Student: The target is a DUF1636 domain-containing protein from Alphaproteobacteria: MSLYLQICQSCLPVEDKTLPDDAAFMNLQAALQTAGFEARIVSAPCLGVCSAPTSLTLQSEKRASYIFKDIDLKRDQADIIATCRLYLDSDNGWIEDARECGRLRHLLHAKIPAI

The starting antibody Fv, numbered sequentially along each chain: VH: QVQLQESGPGLVAPSQSLSITCTVSGFSLTSYAVNWVRQPPGKGLEWLGMITTNGITVYNSALKSRLSISKDNSKSQVFLKMNSLHTDDTARYYCARTGIGGLLYWGQGTTVTVSS VL: DIVLTQSPASLSASVGETVTITCRASGNVYGLVAWYQQKQGKSPQLLVYYASKLMDGVPSRFSGSGSGTQYSLKINSLQPDDFGSYYCQHNIYTSTFGGGTKLEIK

The predicted pose of the binder on its target:
């Protein structure tokens, strides 16, 4: 159940990239591990979602890939966690009922089927 | 094969400090978080806290002021320290590794008695 | 500070009966509920994760369900090996166990 969360801030203004609240990333890592996910947060290169930063991916081997836009790492942590659970529970990573994803349901940029 | 084993002092006087070591094998502390859980005699399970793969600690809020969790990745050891002991801290203390959505692997636990 | 209220605290039932243990959370736990069985003198064992998923090797007569703040563990066709204590646990941000249920077979 290895899960990769790629977070891209490439298109944020320089001042926002150096936000003093690195705690948002550390808190998310701790919450994912408390929830029992085998998850890793990885910095991503620009994903081309520059009009709606921050972007977040959900990816796992042999599962669908998701790209979300306009993520607020402080506001959206519970919805990110709930989305991770649904992603890992779903067959091939394809979430069919996104109601429990909360705000992330409305922030989907792209989903790419598993090969 | 995954194993966890707790080693503690057995008997401790009130107001003193408790130190317990969890020695792990079969997995790396950089790959899995470890939790501490206690159980007073005849009572239920109480979660104490955890330490993440990258060293972040999360604590039971009721006990946070008295708890410290740390680890040594190279020695495969996780440490629990609790200060200002009371007789109510008498319990069996477990360490447990996270798994799929819960605490999958548990140690046998070690009993700590806090008594005058 | 999510509190889990587990009920009943104790339960006696006969072999072959169906029992249900409930776990009510003081706030949304997003399906991040685990259930454990603990035999006397032994460490707890994980039975159910993510509210409804059975661990490998757990008999299908066990089932977990629920969402939001309400969760349950059901044991159909109770067997002698099922007696012991049962605990629910949530894992959103921090973790808390329910108070436990002692299941005794008549």
């Amino acid at each position: 159940m290895s899960l990769y969360l790629q977070i891209c801030q490439s298109c944020l203004p320089v001042e926002d990239k150096t936000l003093p609240d690195d705690a948002a990333f550390m808190n998310l890592q701790a919450a994912l591990q408390t929830a029992g996910f085998e998850a890793r947060i990885v910095s991503a290169p620009c994903l081309g979602v520059c009009s709606a930063p921050t972007s977040l991916t959900l990816q796992s081997e042999k599962r669908a890939s998701y790209i979300f836009k306009d993520i607020d790492l402080k506001r959206d942590q519970a919805d990110i966690i709930a989305t991770c659970r649904l992603y890992l529970d779903s067959d091939n990573g394809w979430i069919e009922d996104a109601r429990e994803c909360g705000r992330l349901r409305h922030l989907l940029h792209a989903k790419i089927p598993a090969i | 094969q995954v194993q966890l084993q707790e080693s503690g002092p057995g008997l401790v006087a009130p107001s003193q400090s408790l130190s317990i070591t969890c020695t792990v094998s079969g997995f790396s502390l950089t790959s899995y978080a470890v939790n501490w859980v206690r159980q007073p005699p005849g009572k239920g399970l109480e979660w104490l806290g955890m330490i993440t793969t990258n060293g972040i600690t999360v604590y039971n809020s009721a006990l946070k002021s008295r708890l410290s969790i740390s680890k040594d990745n190279s020695k495969s050891q996780v440490f629990l320290k609790m200060n200002s002991l009371h007789t109510d801290d008498t319990a069996r203390y477990y360490c447990a590794r996270t798994g799929i959505g819960g605490l999958l692997y548990w140690g046998q636990g070690t009993t700590v008695t806090v008594s005058s | 500070d999510i509190v889990l209220t587990q009920s009943p605290a104790s339960l006696s039932a006969s072999v072959g009966e169906t029992v249900t243990i409930t776990c009510r959370a003081s706030g949304n736990v997003y399906g991040l509920v685990a259930w454990y069985q603990q035999k006397q003198g032994k460490s707890p064992q994980l039975l159910v994760y993510y509210a409804s998923k059975l661990m490998d090797g757990v008999p299908s007569r066990f089932s977990g369900s629920g969402s939001g703040t309400q969760y349950s563990l059901k044991i159909n066709s109770l067997q002698p090996d099922d007696f012991g204590s049962y605990y629910c646990q949530h894992n959103i941000y921090t973790s808390t166990f329910g108070g436990g249920t002692k299941l005794e077979i008549k």

Tutor: All structures and binding effects here are computed rather than measured, and may be mistaken.

Student: Is light p.Lys53Arg a favourable change?

Tutor: It is predicted to be neutral. In CDR-L2, lysine rests against target Asp89. Arginine adds a salt bridge and a backbone hydrogen bond to it, but exposed polar contacts often gain little over water.

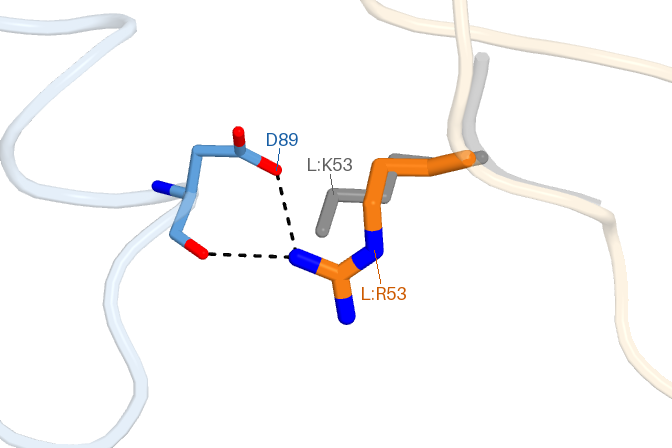
Light p.Lys53Arg beside target Asp89, with the old side chain gray, the new orange and target residues blue. Each close-up shows one of several predicted models, with close polar atoms joined by dashes; the text counts only contacts that most of the models share.

Student: Does heavy p.Met50His make the antibody stick better?

Tutor: No, predicted binding is far worse. This CDR-H2 methionine lies against Gln33 and Thr34 on a target helix. The mutant has no reliable pose; perhaps a rigid, polar ring cannot fit where a flexible, oily chain does.

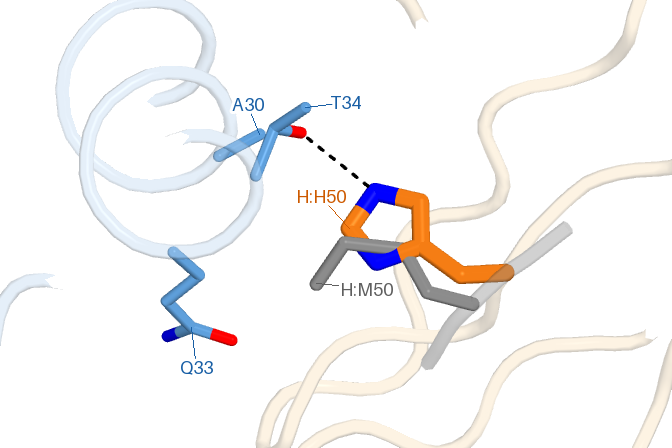
Heavy p.Met50His with target Ala30, Gln33 and Thr34.

Student: What's the likely effect of heavy p.Val58His + light p.Ile92Leu?

Tutor: Likely a large loss. Heavy Val58 grazes target Ala30 and Thr34, while light Ile92 in CDR-L3 meets target Ile81. The mutant cannot be placed confidently, and either mutation could be responsible.

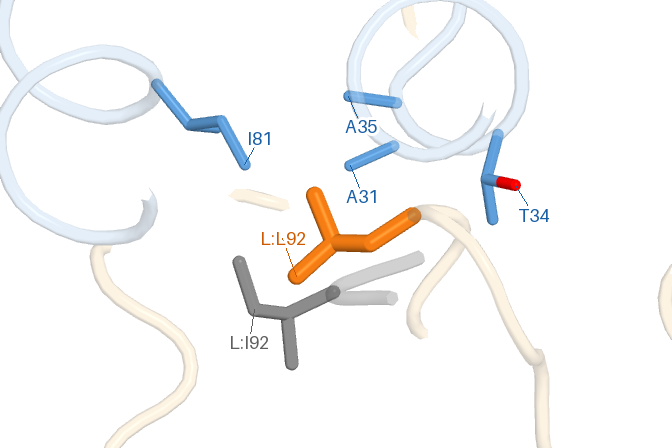
Light p.Ile92Leu, overlaid on the earlier pose, with target Ala31, Thr34, Ala35 and Ile81.

Student: What outcome is expected from heavy p.Ile56Thr + light p.Tyr50Pro?

Tutor: Probably diminished binding. Heavy Ile56 covers target Met26, which the smaller threonine only brushes. Light Tyr50 lies against target Phe37 and Arg85; proline keeps just Arg85. Light Tyr49 gains a hydrogen bond to the target's Ala35 backbone, but lost hydrophobic contact at either site may outweigh it.

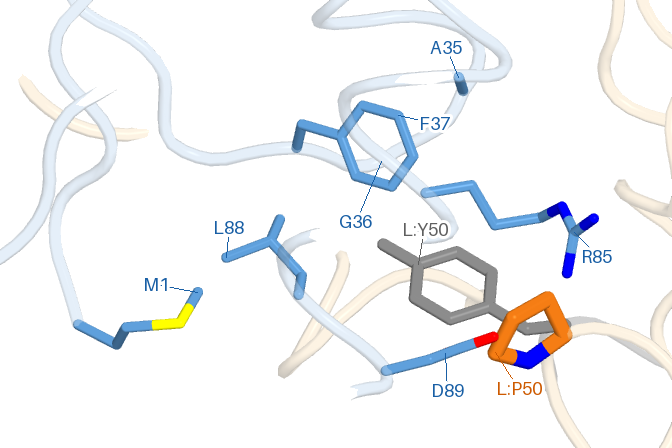
Light p.Tyr50Pro with target residues including Phe37 and Arg85.

Student: Would swapping the current lead for light p.Ile92Phe be an improvement?

Tutor: No, it is modelled as a lateral change. The ring keeps target Ile81 and reaches Ala78, while light Leu32 picks up target Phe37. There seems to be room for it, but the starting design stays the lead.

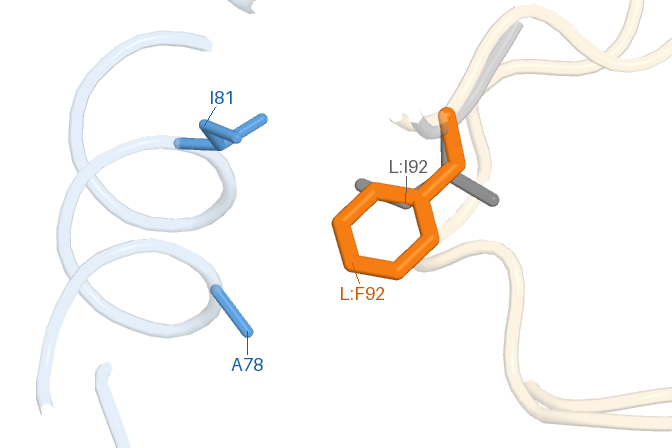
Light p.Ile92Phe with target Ala78 and Ile81.

Student: Is heavy p.Asn54Leu favourable?

Tutor: Neither favourable nor harmful, by prediction. This CDR-H2 asparagine hydrogen-bonds to target Gln29, whereas leucine simply leans on it, so the bond appears dispensable.

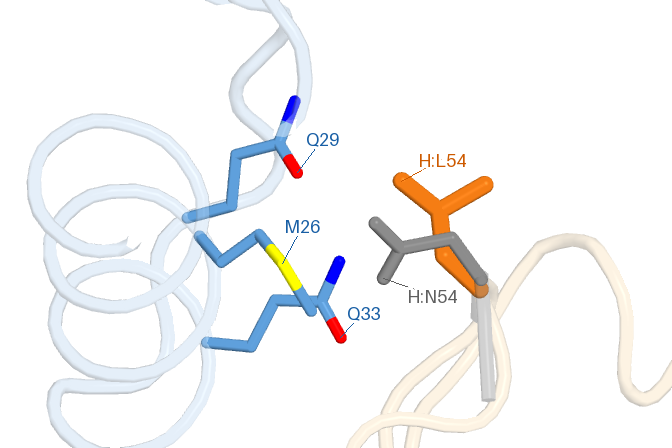
Heavy p.Asn54Leu with target Met26, Gln29 and Gln33.

Student: Does light p.Tyr93Leu tighten binding?

Tutor: Yes, predicted binding improves, and this becomes the current lead. The CDR-L3 tyrosine touches target Ala31, Gln77, Ala78 and Ile81, with hydrogen bonds to Thr34 and the Ala78 backbone. Leucine keeps only Gln77 and Ala78, so local contacts don't explain the gain. A smaller side chain may let the antibody settle differently: light Tyr50 gives up packing with target Arg85 but bonds to the Ala35 backbone, and light Lys53 forms a salt bridge with target Asp89.

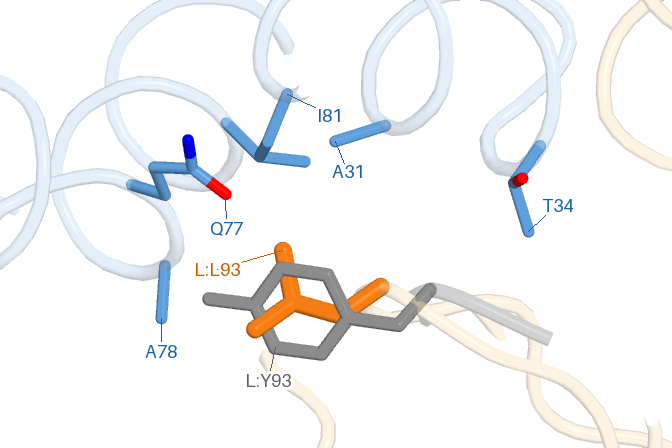
Light p.Tyr93Leu with target Ala31, Thr34, Gln77, Ala78 and Ile81.

Student: What's the likely effect of heavy p.Ile56Pro + light p.Leu32Arg?

Tutor: Likely a severe loss, with no dependable pose. Heavy Ile56 covers target Met26, and light Leu32 in CDR-L1 nestles against target Ala35 and Arg85. Proline could distort its loop, or arginine could crowd and repel Arg85; the pair cannot tell us which.

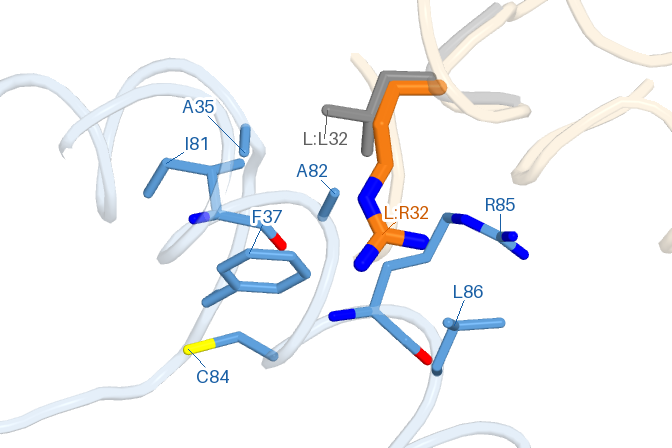
Light p.Leu32Arg, overlaid on the earlier pose, with target residues including Ala35, Phe37 and Arg85.

Student: What should we expect from heavy p.Asn54Gln + p.Thr98Ser?

Tutor: Probably unchanged binding. In this lead, heavy Asn54 only skims target Gln29 and Gln33, while the longer glutamine hydrogen-bonds to Gln33. At heavy 98 in CDR-H3, both threonine and serine make only glancing contact. Neither mutation is kept.

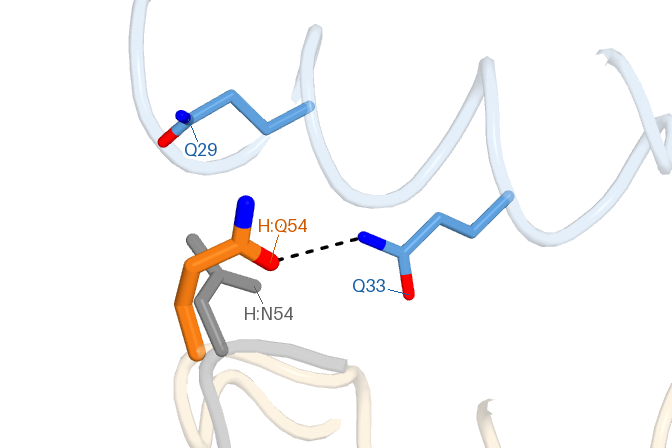
Heavy p.Asn54Gln with target Gln29 and Gln33.

Student: Would light p.Ser52Lys + p.Ile92Phe improve on the current lead?

Tutor: Yes, a predicted improvement, and both are carried forward. Light Ser52 has no steady contact, and lysine just reaches target Asp89. Phenylalanine meets target Ala78 and Ile81, as isoleucine does in this background. Light Tyr50 regains Arg85 on the target and heavy Met50 adds Ala30, though light Lys53 loses its salt bridge. Phe92 alone was neutral earlier, but Lys52 is untested alone, so neither can take the credit.

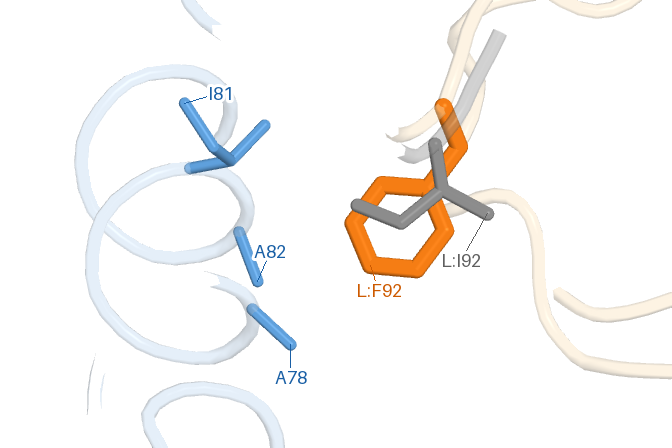
Light p.Ile92Phe with target Ala78, Ile81 and Ala82.

Student: Is heavy p.Asn54Gln + light p.Lys53Arg favourable?

Tutor: It is computed to be neutral. Heavy 54 switches its hydrogen bond from target Gln29 to Gln33. Light Lys53 now lacks a steady partner, and arginine restores the bridge to target Asp89, again without evident benefit.

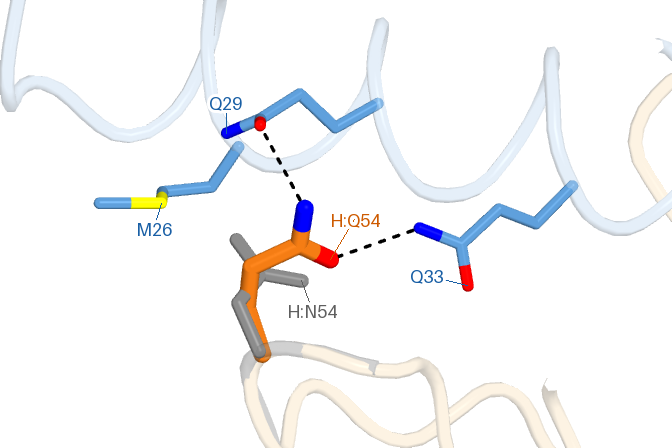
Heavy p.Asn54Gln with target Met26, Gln29 and Gln33.

Student: Does heavy p.Asn54Gln + p.Ile100Glu help the antibody stick?

Tutor: No, predicted binding stays roughly where it was. Glutamine makes the same switch of partner. At heavy 100 in CDR-H3, isoleucine and glutamate alike only graze target Gly36, so there is probably little to lose.

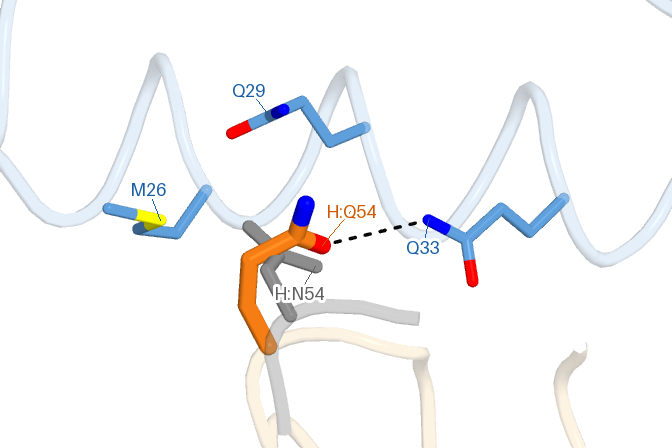
Heavy p.Asn54Gln near target Met26, Gln29 and Gln33.

Student: What's the likely effect of heavy p.Asn54Gln + p.Thr98Ser on this newer lead?

Tutor: Likely no real change. Glutamine again bonds to target Gln33 instead of Gln29, and serine drops threonine's faint touch on Gln33. Heavy Met50 slips off target Ala30 at no apparent cost.

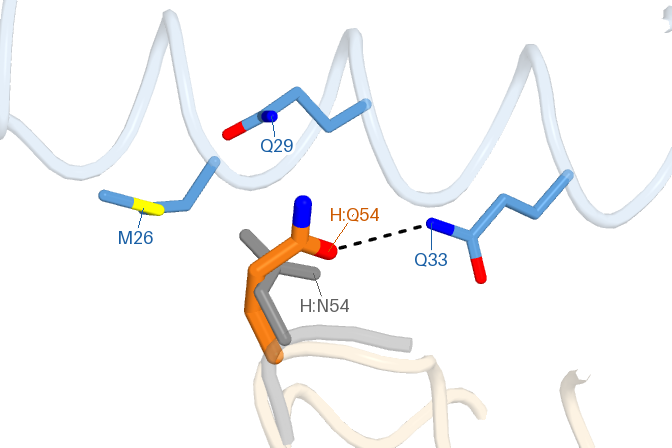
Heavy p.Asn54Gln alongside target Met26, Gln29 and Gln33.

Student: What is the expected outcome of light p.Leu32Asp + p.Tyr50His?

Tutor: Probably greatly diminished binding, and no trustworthy pose emerges. Light Leu32 and Tyr50 both press against target Phe37 and Arg85, with the leucine also meeting Ala35 and the tyrosine bonding to the Gly36 backbone. Aspartate might seem a good partner for Arg85, but burying charge is costly, and histidine lacks tyrosine's reach. Either could spoil this patch.

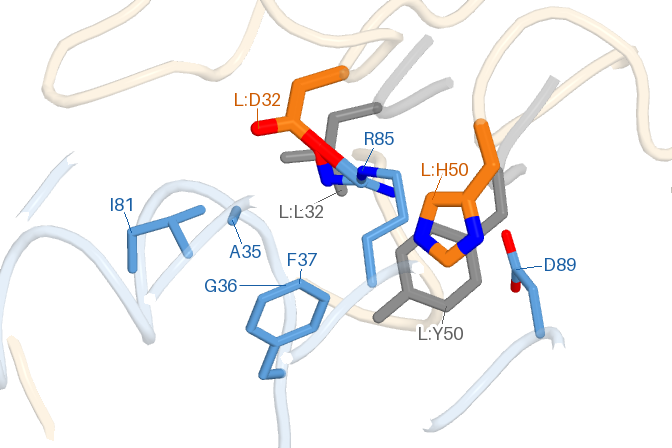
Light p.Leu32Asp + p.Tyr50His with target residues including Ala35, Gly36, Phe37 and Arg85.

Student: Would heavy p.Thr98Ser + light p.Lys53Arg be an upgrade?

Tutor: No, a sideways move in the predictions. Serine loses the slight contact with target Gln33. Arginine, replacing an unengaged lysine, this time sits near the like-charged target Arg85. Neither attraction nor repulsion seems to count for much here.

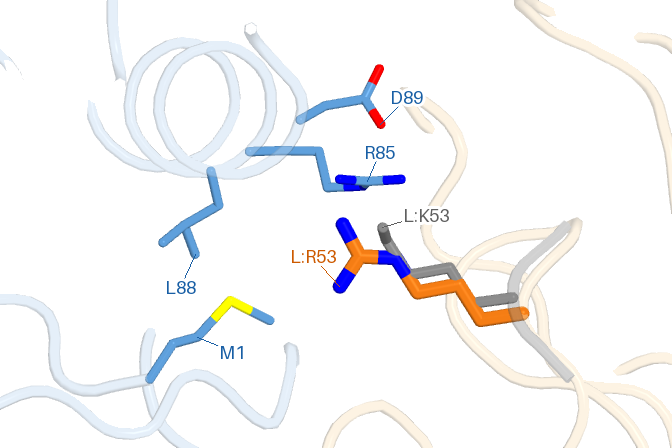
Light p.Lys53Arg with target Met1, Arg85, Leu88 and Asp89.

Student: Is heavy p.Ile100Glu favourable by itself?

Tutor: The prediction is neutral. Isoleucine skims target Gly36, while glutamate lies near the similarly negative target Glu38. Water may screen that repulsion.

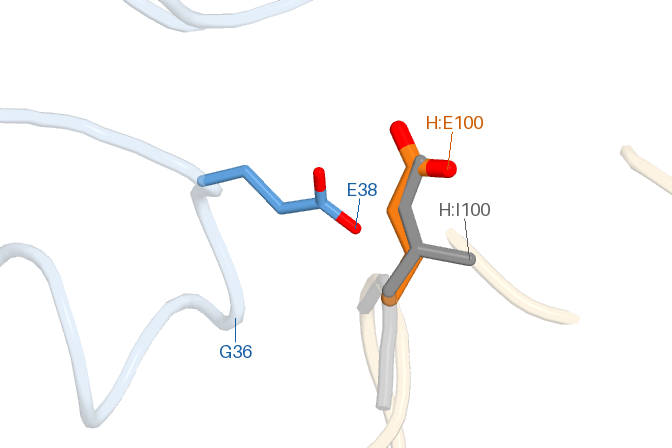
Heavy p.Ile100Glu with target Gly36 and Glu38.

Student: Does light p.Met55Leu strengthen binding?

Tutor: No, modelled binding stays about the same. Neither side chain at this CDR-L2 position makes steady contact with the target.

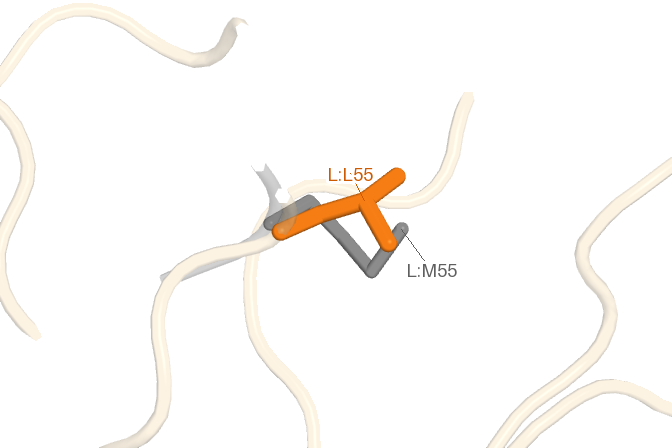
Light p.Met55Leu, with no target residue close enough to draw.

Student: Which design comes out best?

Tutor: The one carrying light p.Ser52Lys + p.Ile92Phe + p.Tyr93Leu, which has a confidently modelled interface and is predicted to bind far better than the start: VH: QVQLQESGPGLVAPSQSLSITCTVSGFSLTSYAVNWVRQPPGKGLEWLGMITTNGITVYNSALKSRLSISKDNSKSQVFLKMNSLHTDDTARYYCARTGIGGLLYWGQGTTVTVSS VL: DIVLTQSPASLSASVGETVTITCRASGNVYGLVAWYQQKQGKSPQLLVYYAKKLMDGVPSRFSGSGSGTQYSLKINSLQPDDFGSYYCQHNFLTSTFGGGTKLEIK

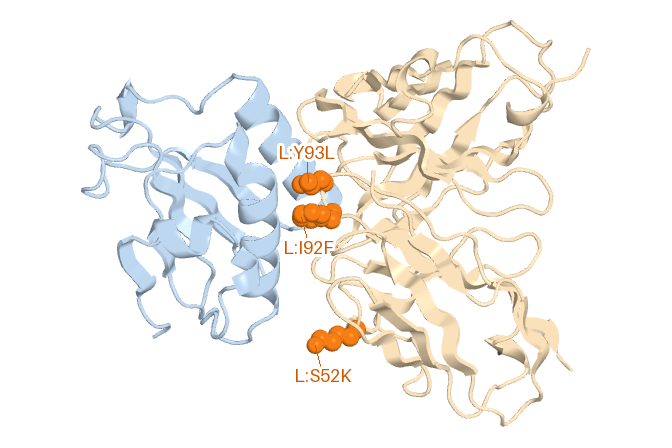
The final complex, with the target pale blue, the antibody pale orange and the changed side chains as orange spheres.

Student: So what does this target want from a binder?

Tutor: The predictions favour uncharged, largely hydrophobic side chains against its helices. In the heavy chain, keep flexible Met50 against target Ala30, Gln33 and Thr34, with Thr52 and hydrogen-bonding Thr53 at target Gln33, and Ile56 over target Met26. In the light chain, keep Leu32 and aromatic Tyr50 around target Phe37 and Arg85. Facing target Ala78 and Ile81, leucine is preferred to tyrosine at light 93, while light 92 accepts isoleucine or phenylalanine, the latter in the best design together with light Lys52.

Avoid histidine at heavy 50. Be wary of charge at light 32, histidine at heavy 58, and proline or smaller side chains at heavy 56 and light 50, though those warnings come only from paired mutations. Heavy 54, 98 and 100 and light 53 and 55 tolerate the substitutions tried, and extra hydrogen bonds or salt bridges at this rim bring no predicted gain.